# Fitting a nanobody to a DUF3572 protein

Our target is a small DUF3572 domain-containing protein, and the sequence we use may be just one domain of it.

Target sequence: MPFSADRAEVLGLKALTWLAGNEELLPIFLGSSGASLSDLRDRVNDPEFLGAVLDFLLMDDSWVMAFCDHEGVPYPSLVEARATLPGGEQVHWT

Our binder is a nanobody of 118 residues.

Starting sequence: QVQLVEYGGGSVQAGGYLRLSCVASGSDGEVLLFGWYRQAPGKERELVASITNGGATDYADSVKGRFTISRDNAKNTVYLQMNSLKPEDTAVYYCAAPVLSDRIREYWGQGTQVTVSS

Predicted starting complex, target first:
Amino acid sequence: MPFSADRAEVLGLKALTWLAGNEELLPIFLGSSGASLSDLRDRVNDPEFLGAVLDFLLMDDSWVMAFCDHEGVPYPSLVEARATLPGGEQVHWT
Amino acid sequence: QVQLVEYGGGSVQAGGYLRLSCVASGSDGEVLLFGWYRQAPGKERELVASITNGGATDYADSVKGRFTISRDNAKNTVYLQMNSLKPEDTAVYYCAAPVLSDRIREYWGQGTQVTVSS
């Protein structure tokens, strides 16, 4: 069954909030993405921004696992959420 | 500071229903979404349902079709309608919400017990 757009939006927002409270990862995200601290507040409802947050977490399996364990959701959920949000059809698998 | 308080827990027979509510008070920021979580003895905490300000929802597969999350923005309250309850739904249910002000902070309620007897 396809991952719904609603579910993807919810998980994207949860990932943003988890990242915003992560003292180790937040600076890395801001540095690598070019985003500012104000973007975290101003773009919480922007699906492209939520997609960028998921792209960041998906760079490292341990970050995905930490987020999913925190939220109590299955590990594949982030990949599925990313594929559903704008720009997600470009996800590559080998 | 934000306080979250859960109401509506209790004991019911299998096949019954309960309605939980979670009231948020004292906010000086924007509640970004509400989540219902549950934890049964000896098990990991799991997400049950979430709802955003825009009304987007997510449900755990184990409750989809039986539970409905909703919110009343005027009352800063989120609800969880729990139908067709099973003994496996027995757990402490928690309400949680990330709140945006000068930063994002996650607040949790103290939990309410739901017990479903066969």

The site is mostly helical. One stretch presents Arg7, Val10, Leu13, Lys14 and Thr17, while other helical segments supply Arg41, His70 and Glu71. Val44, Gly72 and Val73 lie in loops.

Everything here is computed rather than measured: we judge binding from predicted complexes and how good their interfaces look. A script chooses the mutations, always in the nanobody, and we compare each mutant with the parent, our best design so far. Numbering runs sequentially along each chain, with no antibody scheme.

## 1. p.Leu32Lys and p.Asn53Lys

We begin with p.Leu32Lys in CDR1 and p.Asn53Lys in CDR2. The predicted verdict is a large loss. In the parent, Leu32 rests against the target's Leu13, while Asn53 has no stable partner. The mutant cannot be placed reliably. A charge beside a leucine is a plausible culprit, but we cannot separate the two mutations.

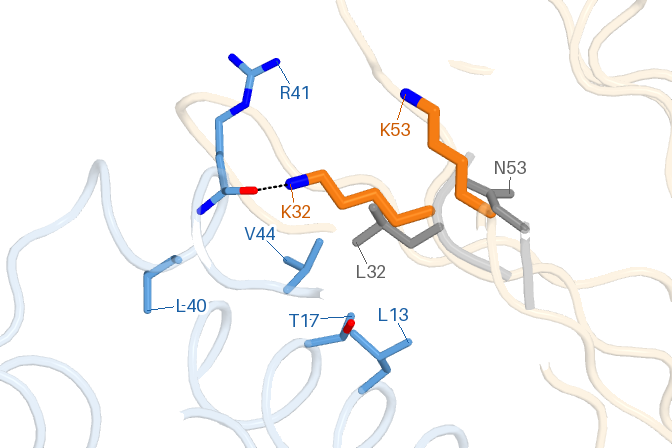
Here are p.Leu32Lys and p.Asn53Lys near target Leu13, Thr17 and Val44, with old side chains gray, new ones orange and target residues blue. Throughout, dashed lines are the polar contacts of just the one model drawn; the text goes by what most predictions agree on, which may be fewer bonds.

## 2. p.Phe34Met and p.Glu106Tyr

With p.Phe34Met in CDR1 and p.Glu106Tyr in CDR3, predicted binding comes out stronger than for the parent. Neither residue at 34 holds a steady target contact. Glu106 hydrogen-bonds to the target's His70 but sits near the like charge of Glu71; tyrosine removes that charge and leans on Thr17.

The binder's Glu30 now reaches Arg41 and Val44, and its Leu32 meets Thr17, although its Ser50 loses a hydrogen bond to Lys14. Either mutation could be responsible, and both go forward.

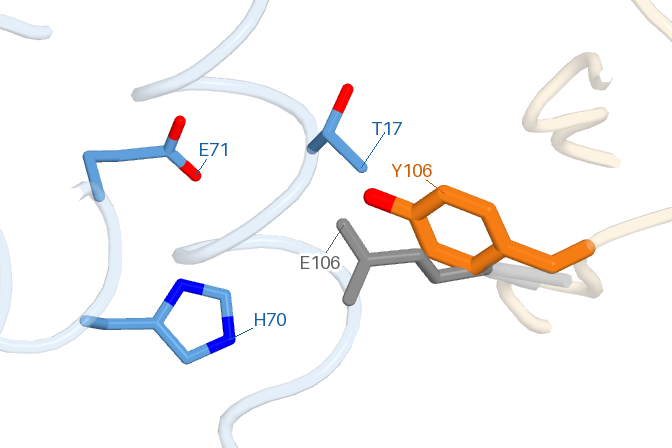
This is p.Glu106Tyr with target Thr17, His70 and Glu71.

## 3. p.Leu32Lys

The p.Leu32Lys mutant is one to drop, as it is predicted to bind far worse. In this parent, Leu32 lies against the target's Thr17 and Val44. With lysine, there is no dependable model of the complex. So this mutation can do the damage alone, perhaps because a charge is costly on that partly nonpolar surface.

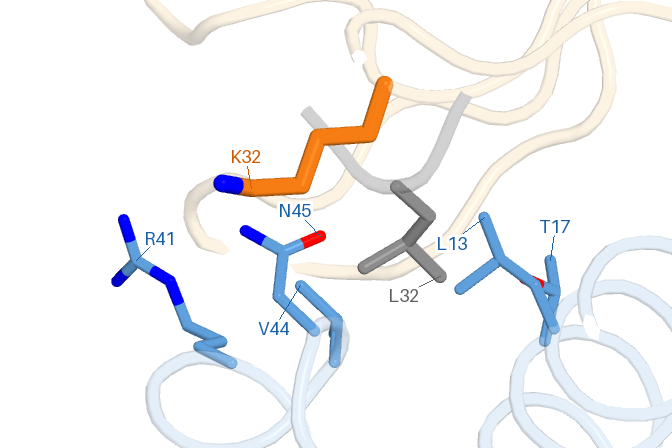
We see p.Leu32Lys beside target Leu13, Thr17 and Val44.

## 4. p.Ser101Thr

Now we assess p.Ser101Thr in CDR3, and the computed verdict is a large loss. Ser101 makes a backbone hydrogen bond to the target's Arg41, which threonine merely grazes. Branching next to the backbone may disturb the loop in this parent. We keep serine.

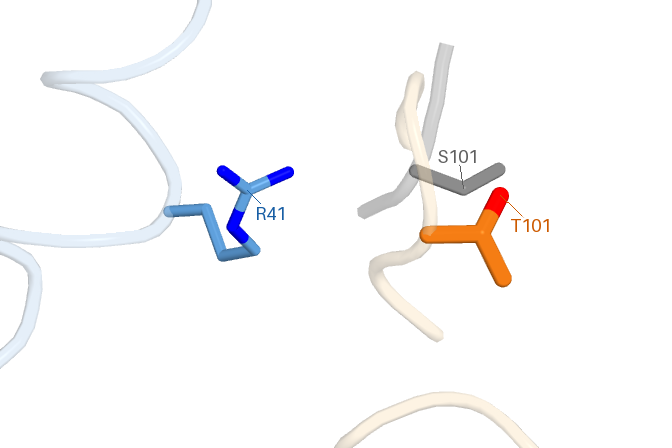
Here p.Ser101Thr appears with target Arg41.

## 5. p.Pro98Gly and p.Tyr106Glu

With p.Pro98Gly and p.Tyr106Glu, both in CDR3, modelled binding comes out stronger. Pro98 and Tyr106 both rest on the target's Thr17, whereas glycine hardly reaches it. The restored Glu106 bonds to His70 again, still close to Glu71.

The framework's Tyr37 gains hydrogen bonds to Lys14 and Glu71, and packing against Glu71, while the contacts that binder Glu30 and Leu32 gained in mutant 2 disappear. Glycine may let the loop settle differently, though we never test it alone. Our new parent differs from the start only by Met34 and Gly98.

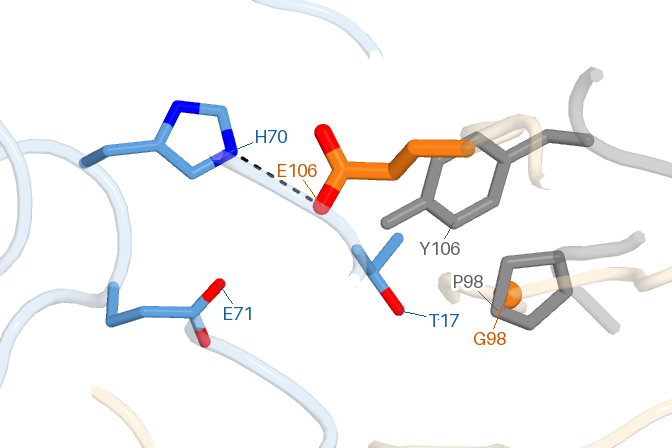
This view shows p.Tyr106Glu and p.Pro98Gly with target Thr17, His70 and Glu71.

## 6. p.Leu32Lys

On this parent, the p.Leu32Lys mutant is predicted to bind worse, so we discard it. Leucine touches the target's Val44; lysine keeps that, reaches Leu13 and hydrogen-bonds to Asn45. The binder's Val99 and Ile104 also gain contacts, but its Thr52 leaves Val10 and Leu13, and its Leu100 leaves Arg41. Apparently the new contacts do not repay those losses and the added charge.

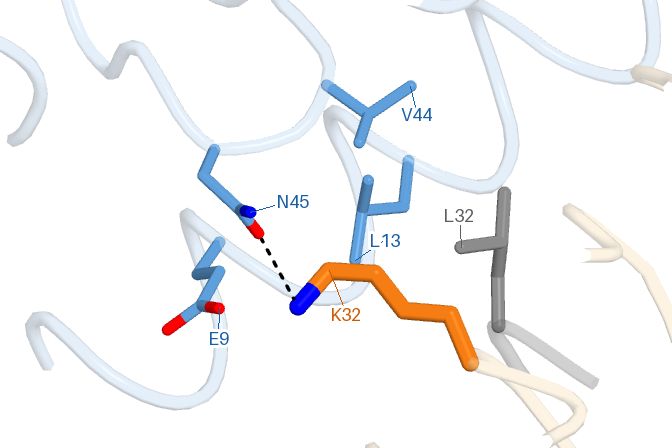
Here is p.Leu32Lys among target Leu13, Val44 and Asn45.

## 7. p.Leu32Tyr and p.Glu106Asp

We evaluate p.Leu32Tyr with p.Glu106Asp, and the predicted verdict is a large loss. Tyr32 keeps leucine's contact with the target's Val44, adds Leu13 and hydrogen-bonds to Thr17. Asp106, one carbon shorter than glutamate, loses His70 and lies against Thr17. The binder's Asp102 also gains a backbone bond to Arg41, and its Ile104 meets Leu40. Losing His70 may matter, but the tyrosine could also be to blame. Neither is kept.

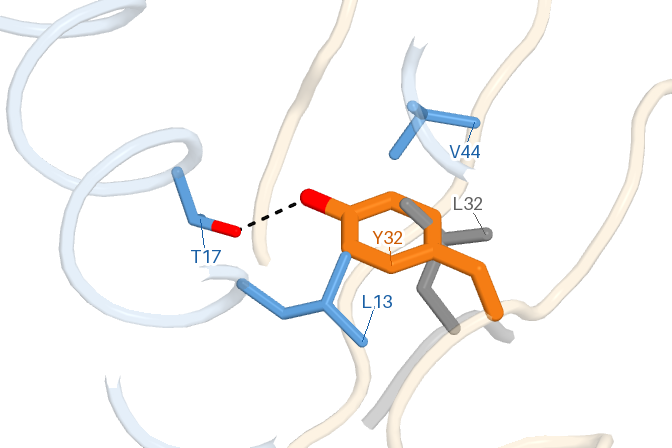
We see p.Leu32Tyr with target Leu13, Thr17 and Val44.

## 8. p.Leu33Lys

With p.Leu33Lys in CDR1, expected binding comes out far weaker than for the parent. Leu33 nestles against the target's Leu13 and Lys14, and the mutant finds no convincing docked position. We may be trading useful hydrophobic packing for a positive charge beside another one.

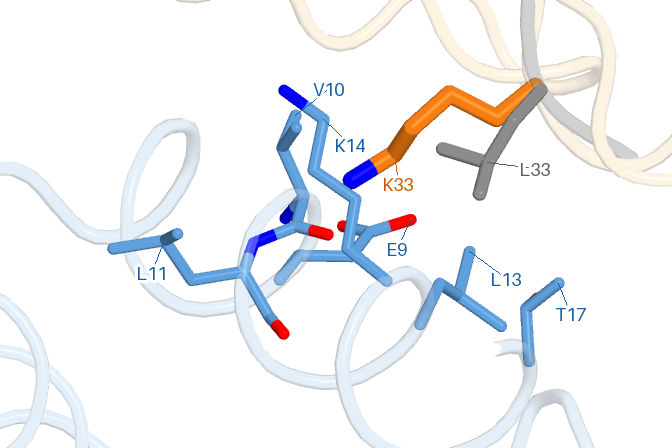
The p.Leu33Lys mutant is laid onto the parent's pose, near target Leu13 and Lys14.

## 9. p.Leu33Arg and p.Ser50His

The mutant with p.Leu33Arg and, in CDR2, p.Ser50His is another to drop, with far worse predicted binding. Both positions face the target's Lys14: Leu33 lies along it, and Ser50 in this parent hydrogen-bonds to it. The mutant's placement is uncertain. Arginine could repel Lys14 and histidine could crowd it, but we cannot say which matters.

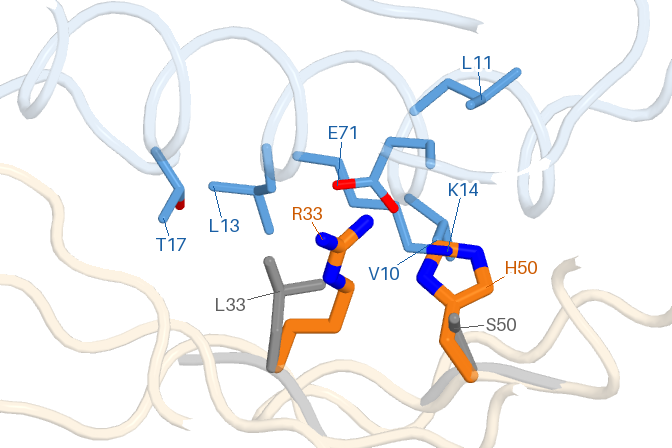
Here p.Leu33Arg and p.Ser50His are overlaid on the parent's pose, around target Leu13, Lys14 and Glu71.

## 10. p.Leu33Ile and p.Asp102Tyr

Next come p.Leu33Ile and, in CDR3, p.Asp102Tyr. The computed verdict is neutral. Ile33 stays on the target's Lys14 and exchanges Leu13 for Val10. Tyr102, like the aspartate, only brushes Arg41, and the binder's Thr52 gains a hydrogen bond to Glu9. Position 33 seems to tolerate another hydrophobic side chain of the same size. The parent stays.

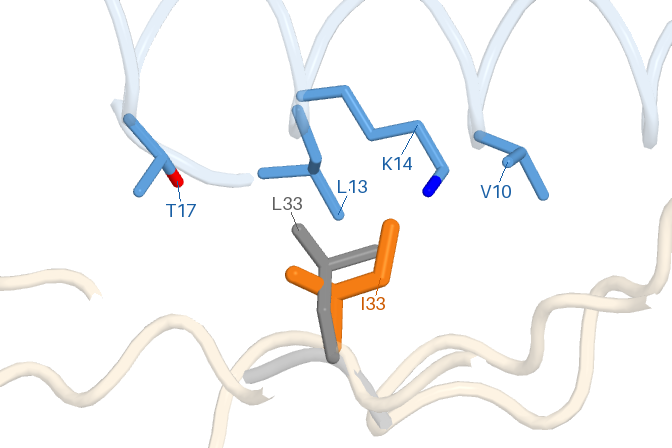
This is p.Leu33Ile with target Val10, Leu13 and Lys14.

## 11. p.Leu100Ile and p.Ser101Gln

With p.Leu100Ile and p.Ser101Gln in CDR3, predicted binding comes out about equal, and the parent stands. Isoleucine keeps leucine's contacts with the target's Arg41 and Val44, though the binder's Tyr37 loses its bond to Lys14. Notice that Ser101 already has little contact with Arg41 in this parent. That may be why glutamine, equally detached, is tolerated where threonine earlier was not.

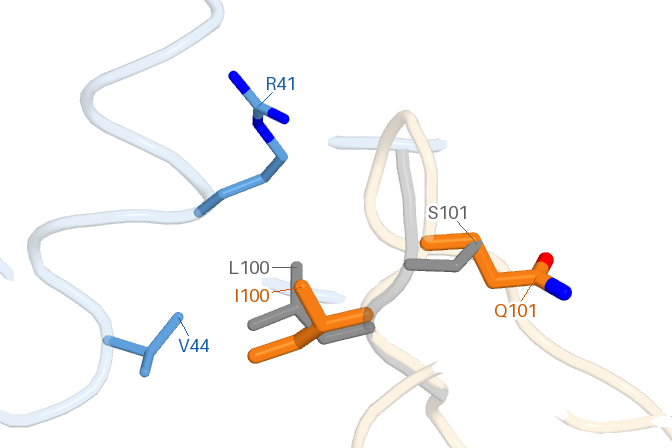
We see p.Leu100Ile and p.Ser101Gln beside target Arg41 and Val44.

## 12. p.Asp58Tyr and p.Arg105Lys

The mutant with p.Asp58Tyr in CDR2 and p.Arg105Lys in CDR3 is predicted to bind far worse, and we set it aside. Asp58 sits against the target's Arg7 and Val10 and forms a salt bridge with Arg7, while Arg105 just skims Thr17. No trustworthy complex emerges for the mutant. Removing the salt bridge is the likelier cause, though it is not isolated.

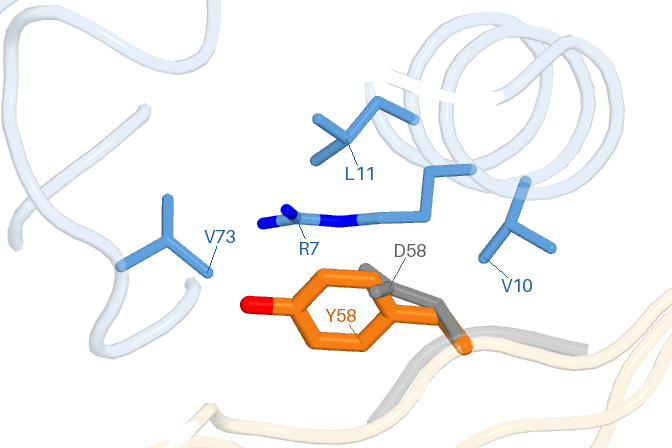
The p.Asp58Tyr mutation is shown on the parent's pose, with target Arg7 and Val10.

## 13. p.Glu106Leu

We test p.Glu106Leu alone, and the predicted verdict is a large loss. Leucine removes the like charge near the target's Glu71, but it cannot hydrogen-bond to His70 and makes only glancing contact there and at Thr17. In this parent, the bond seems worth more than the repulsion costs. Tyrosine also lacked that bond in mutant 2, but it packed against Thr17 and arrived with Met34, while Pro98 was still present.

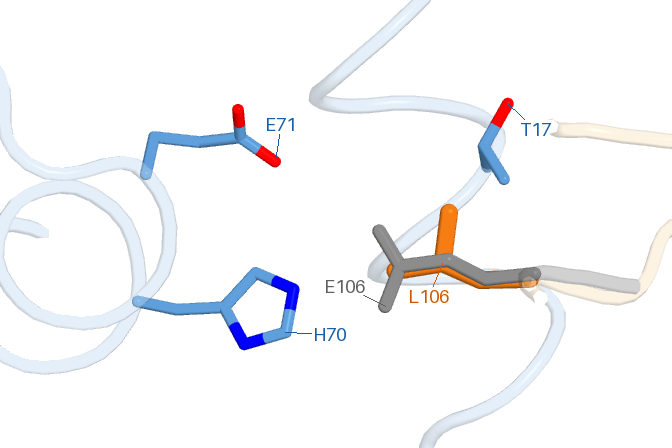
Here is p.Glu106Leu near target Thr17, His70 and Glu71.

## 14. p.Leu100Asn

With p.Leu100Asn, computed binding comes out stronger than for the parent. Leucine lies against the target's Arg41 and Val44. Asparagine gives up Val44, stays on Arg41 and adds a hydrogen bond to its backbone, while the binder's Thr52 loses Leu13. The amide probably satisfies a backbone group that neither leucine nor isoleucine can. This single mutation gives us our new parent.

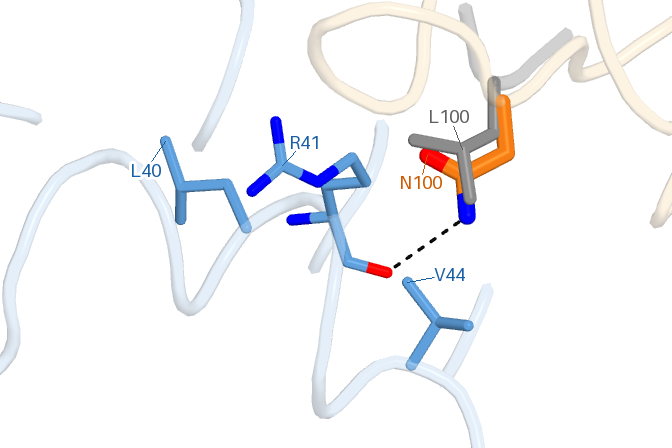
This view shows p.Leu100Asn with target Leu40, Arg41 and Val44.

## 15. p.Ser50Trp and p.Arg105Leu

The mutant with p.Ser50Trp and p.Arg105Leu is one to drop, since it is expected to bind far worse. Ser50 hydrogen-bonds to the target's Lys14, and Arg105 scarcely meets Thr17. The mutant has no reliable binding geometry. Tryptophan may be too large for the space beside Lys14, although the leucine could contribute.

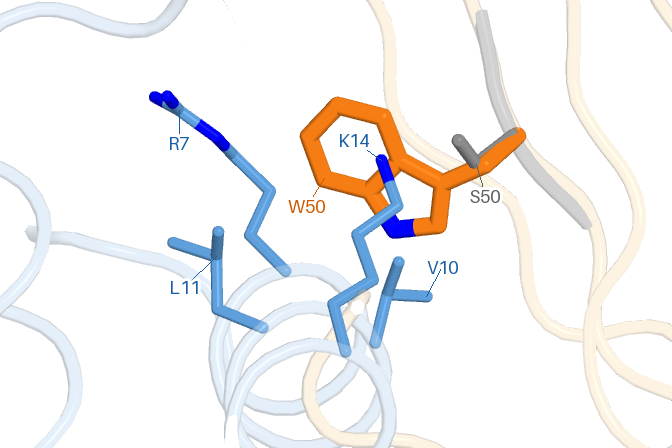
We see p.Ser50Trp superposed on the parent's pose, near target Val10, Leu11 and Lys14.

## 16. p.Arg105Ser and p.Glu106Thr

We assess p.Arg105Ser with p.Glu106Thr, and the modelled verdict is a loss. Position 105 remains marginal at the target's Thr17. Thr106 also just brushes Thr17, giving up glutamate's bond and packing at His70.

The binder's Tyr37 loses its packing on Glu71, and its Leu47 loses both Val73 and a backbone bond to Gly72. New contacts from its Thr52 and Ala56, around Glu9 and Leu13, apparently do not compensate. We cannot divide the blame, and neither mutation stays.

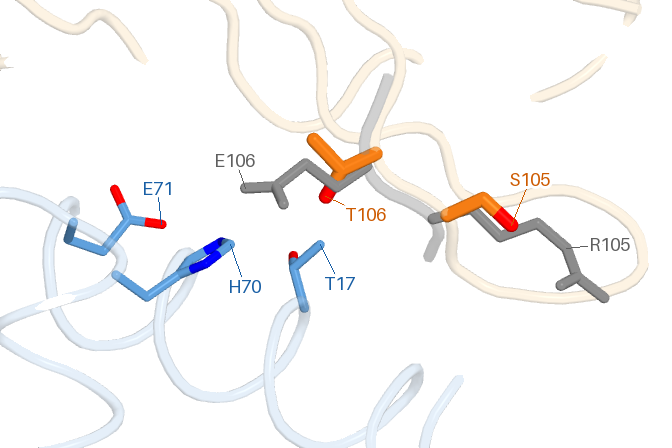
Here are p.Glu106Thr and p.Arg105Ser with target Thr17, His70 and Glu71.

## What this target wants

Our best design is mutant 14, carrying p.Phe34Met, p.Pro98Gly and p.Leu100Asn. Its interface is modelled with confidence, and its predicted binding is far better than the starting design's.

Final sequence: QVQLVEYGGGSVQAGGYLRLSCVASGSDGEVLLMGWYRQAPGKERELVASITNGGATDYADSVKGRFTISRDNAKNTVYLQMNSLKPEDTAVYYCAAGVNSDRIREYWGQGTQVTVSS

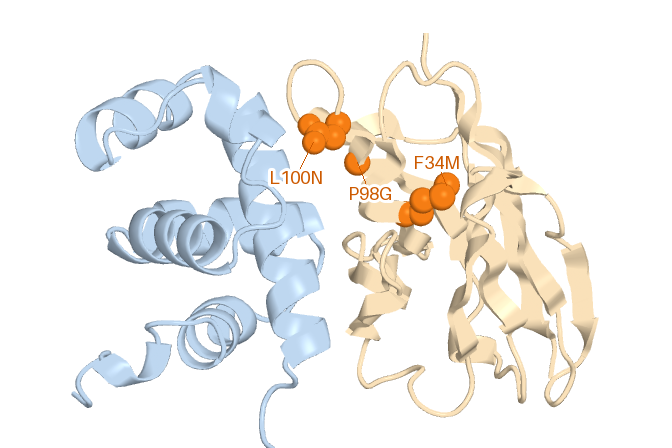
The whole final complex shows the target in pale blue, the binder in pale orange and side chains that differ from the start as orange spheres.

The predictions favor aliphatic side chains in CDR1: leucine at 32 against the target's Val44, and leucine or isoleucine at 33 along Lys14. In CDR2, they favor small, polar Ser50 beside Lys14 and acidic Asp58 opposite Arg7, though both were replaced only in double mutants.

In CDR3, they favor asparagine at 100 for the backbone of Arg41 and, alongside Gly98, glutamate at 106 to reach His70. Met34 and Gly98 each arrived in a successful pair, so their separate value is unknown.

Other modelled contacts were never mutated. The framework's Tyr37 bonds to Lys14 and Glu71, Arg45 to the backbone of His70, and Leu47 to that of Gly72. In CDR3, Arg103 bonds to the backbone of Ala20, and Ile104 covers Leu16 and Thr17.

Finally, the predictions argue against positive charge at 32 or 33, bulk at 50, and giving up the Arg7 salt bridge. They also discourage shorter or aliphatic replacements for Glu106, even those that remove its charge beside the target's Glu71.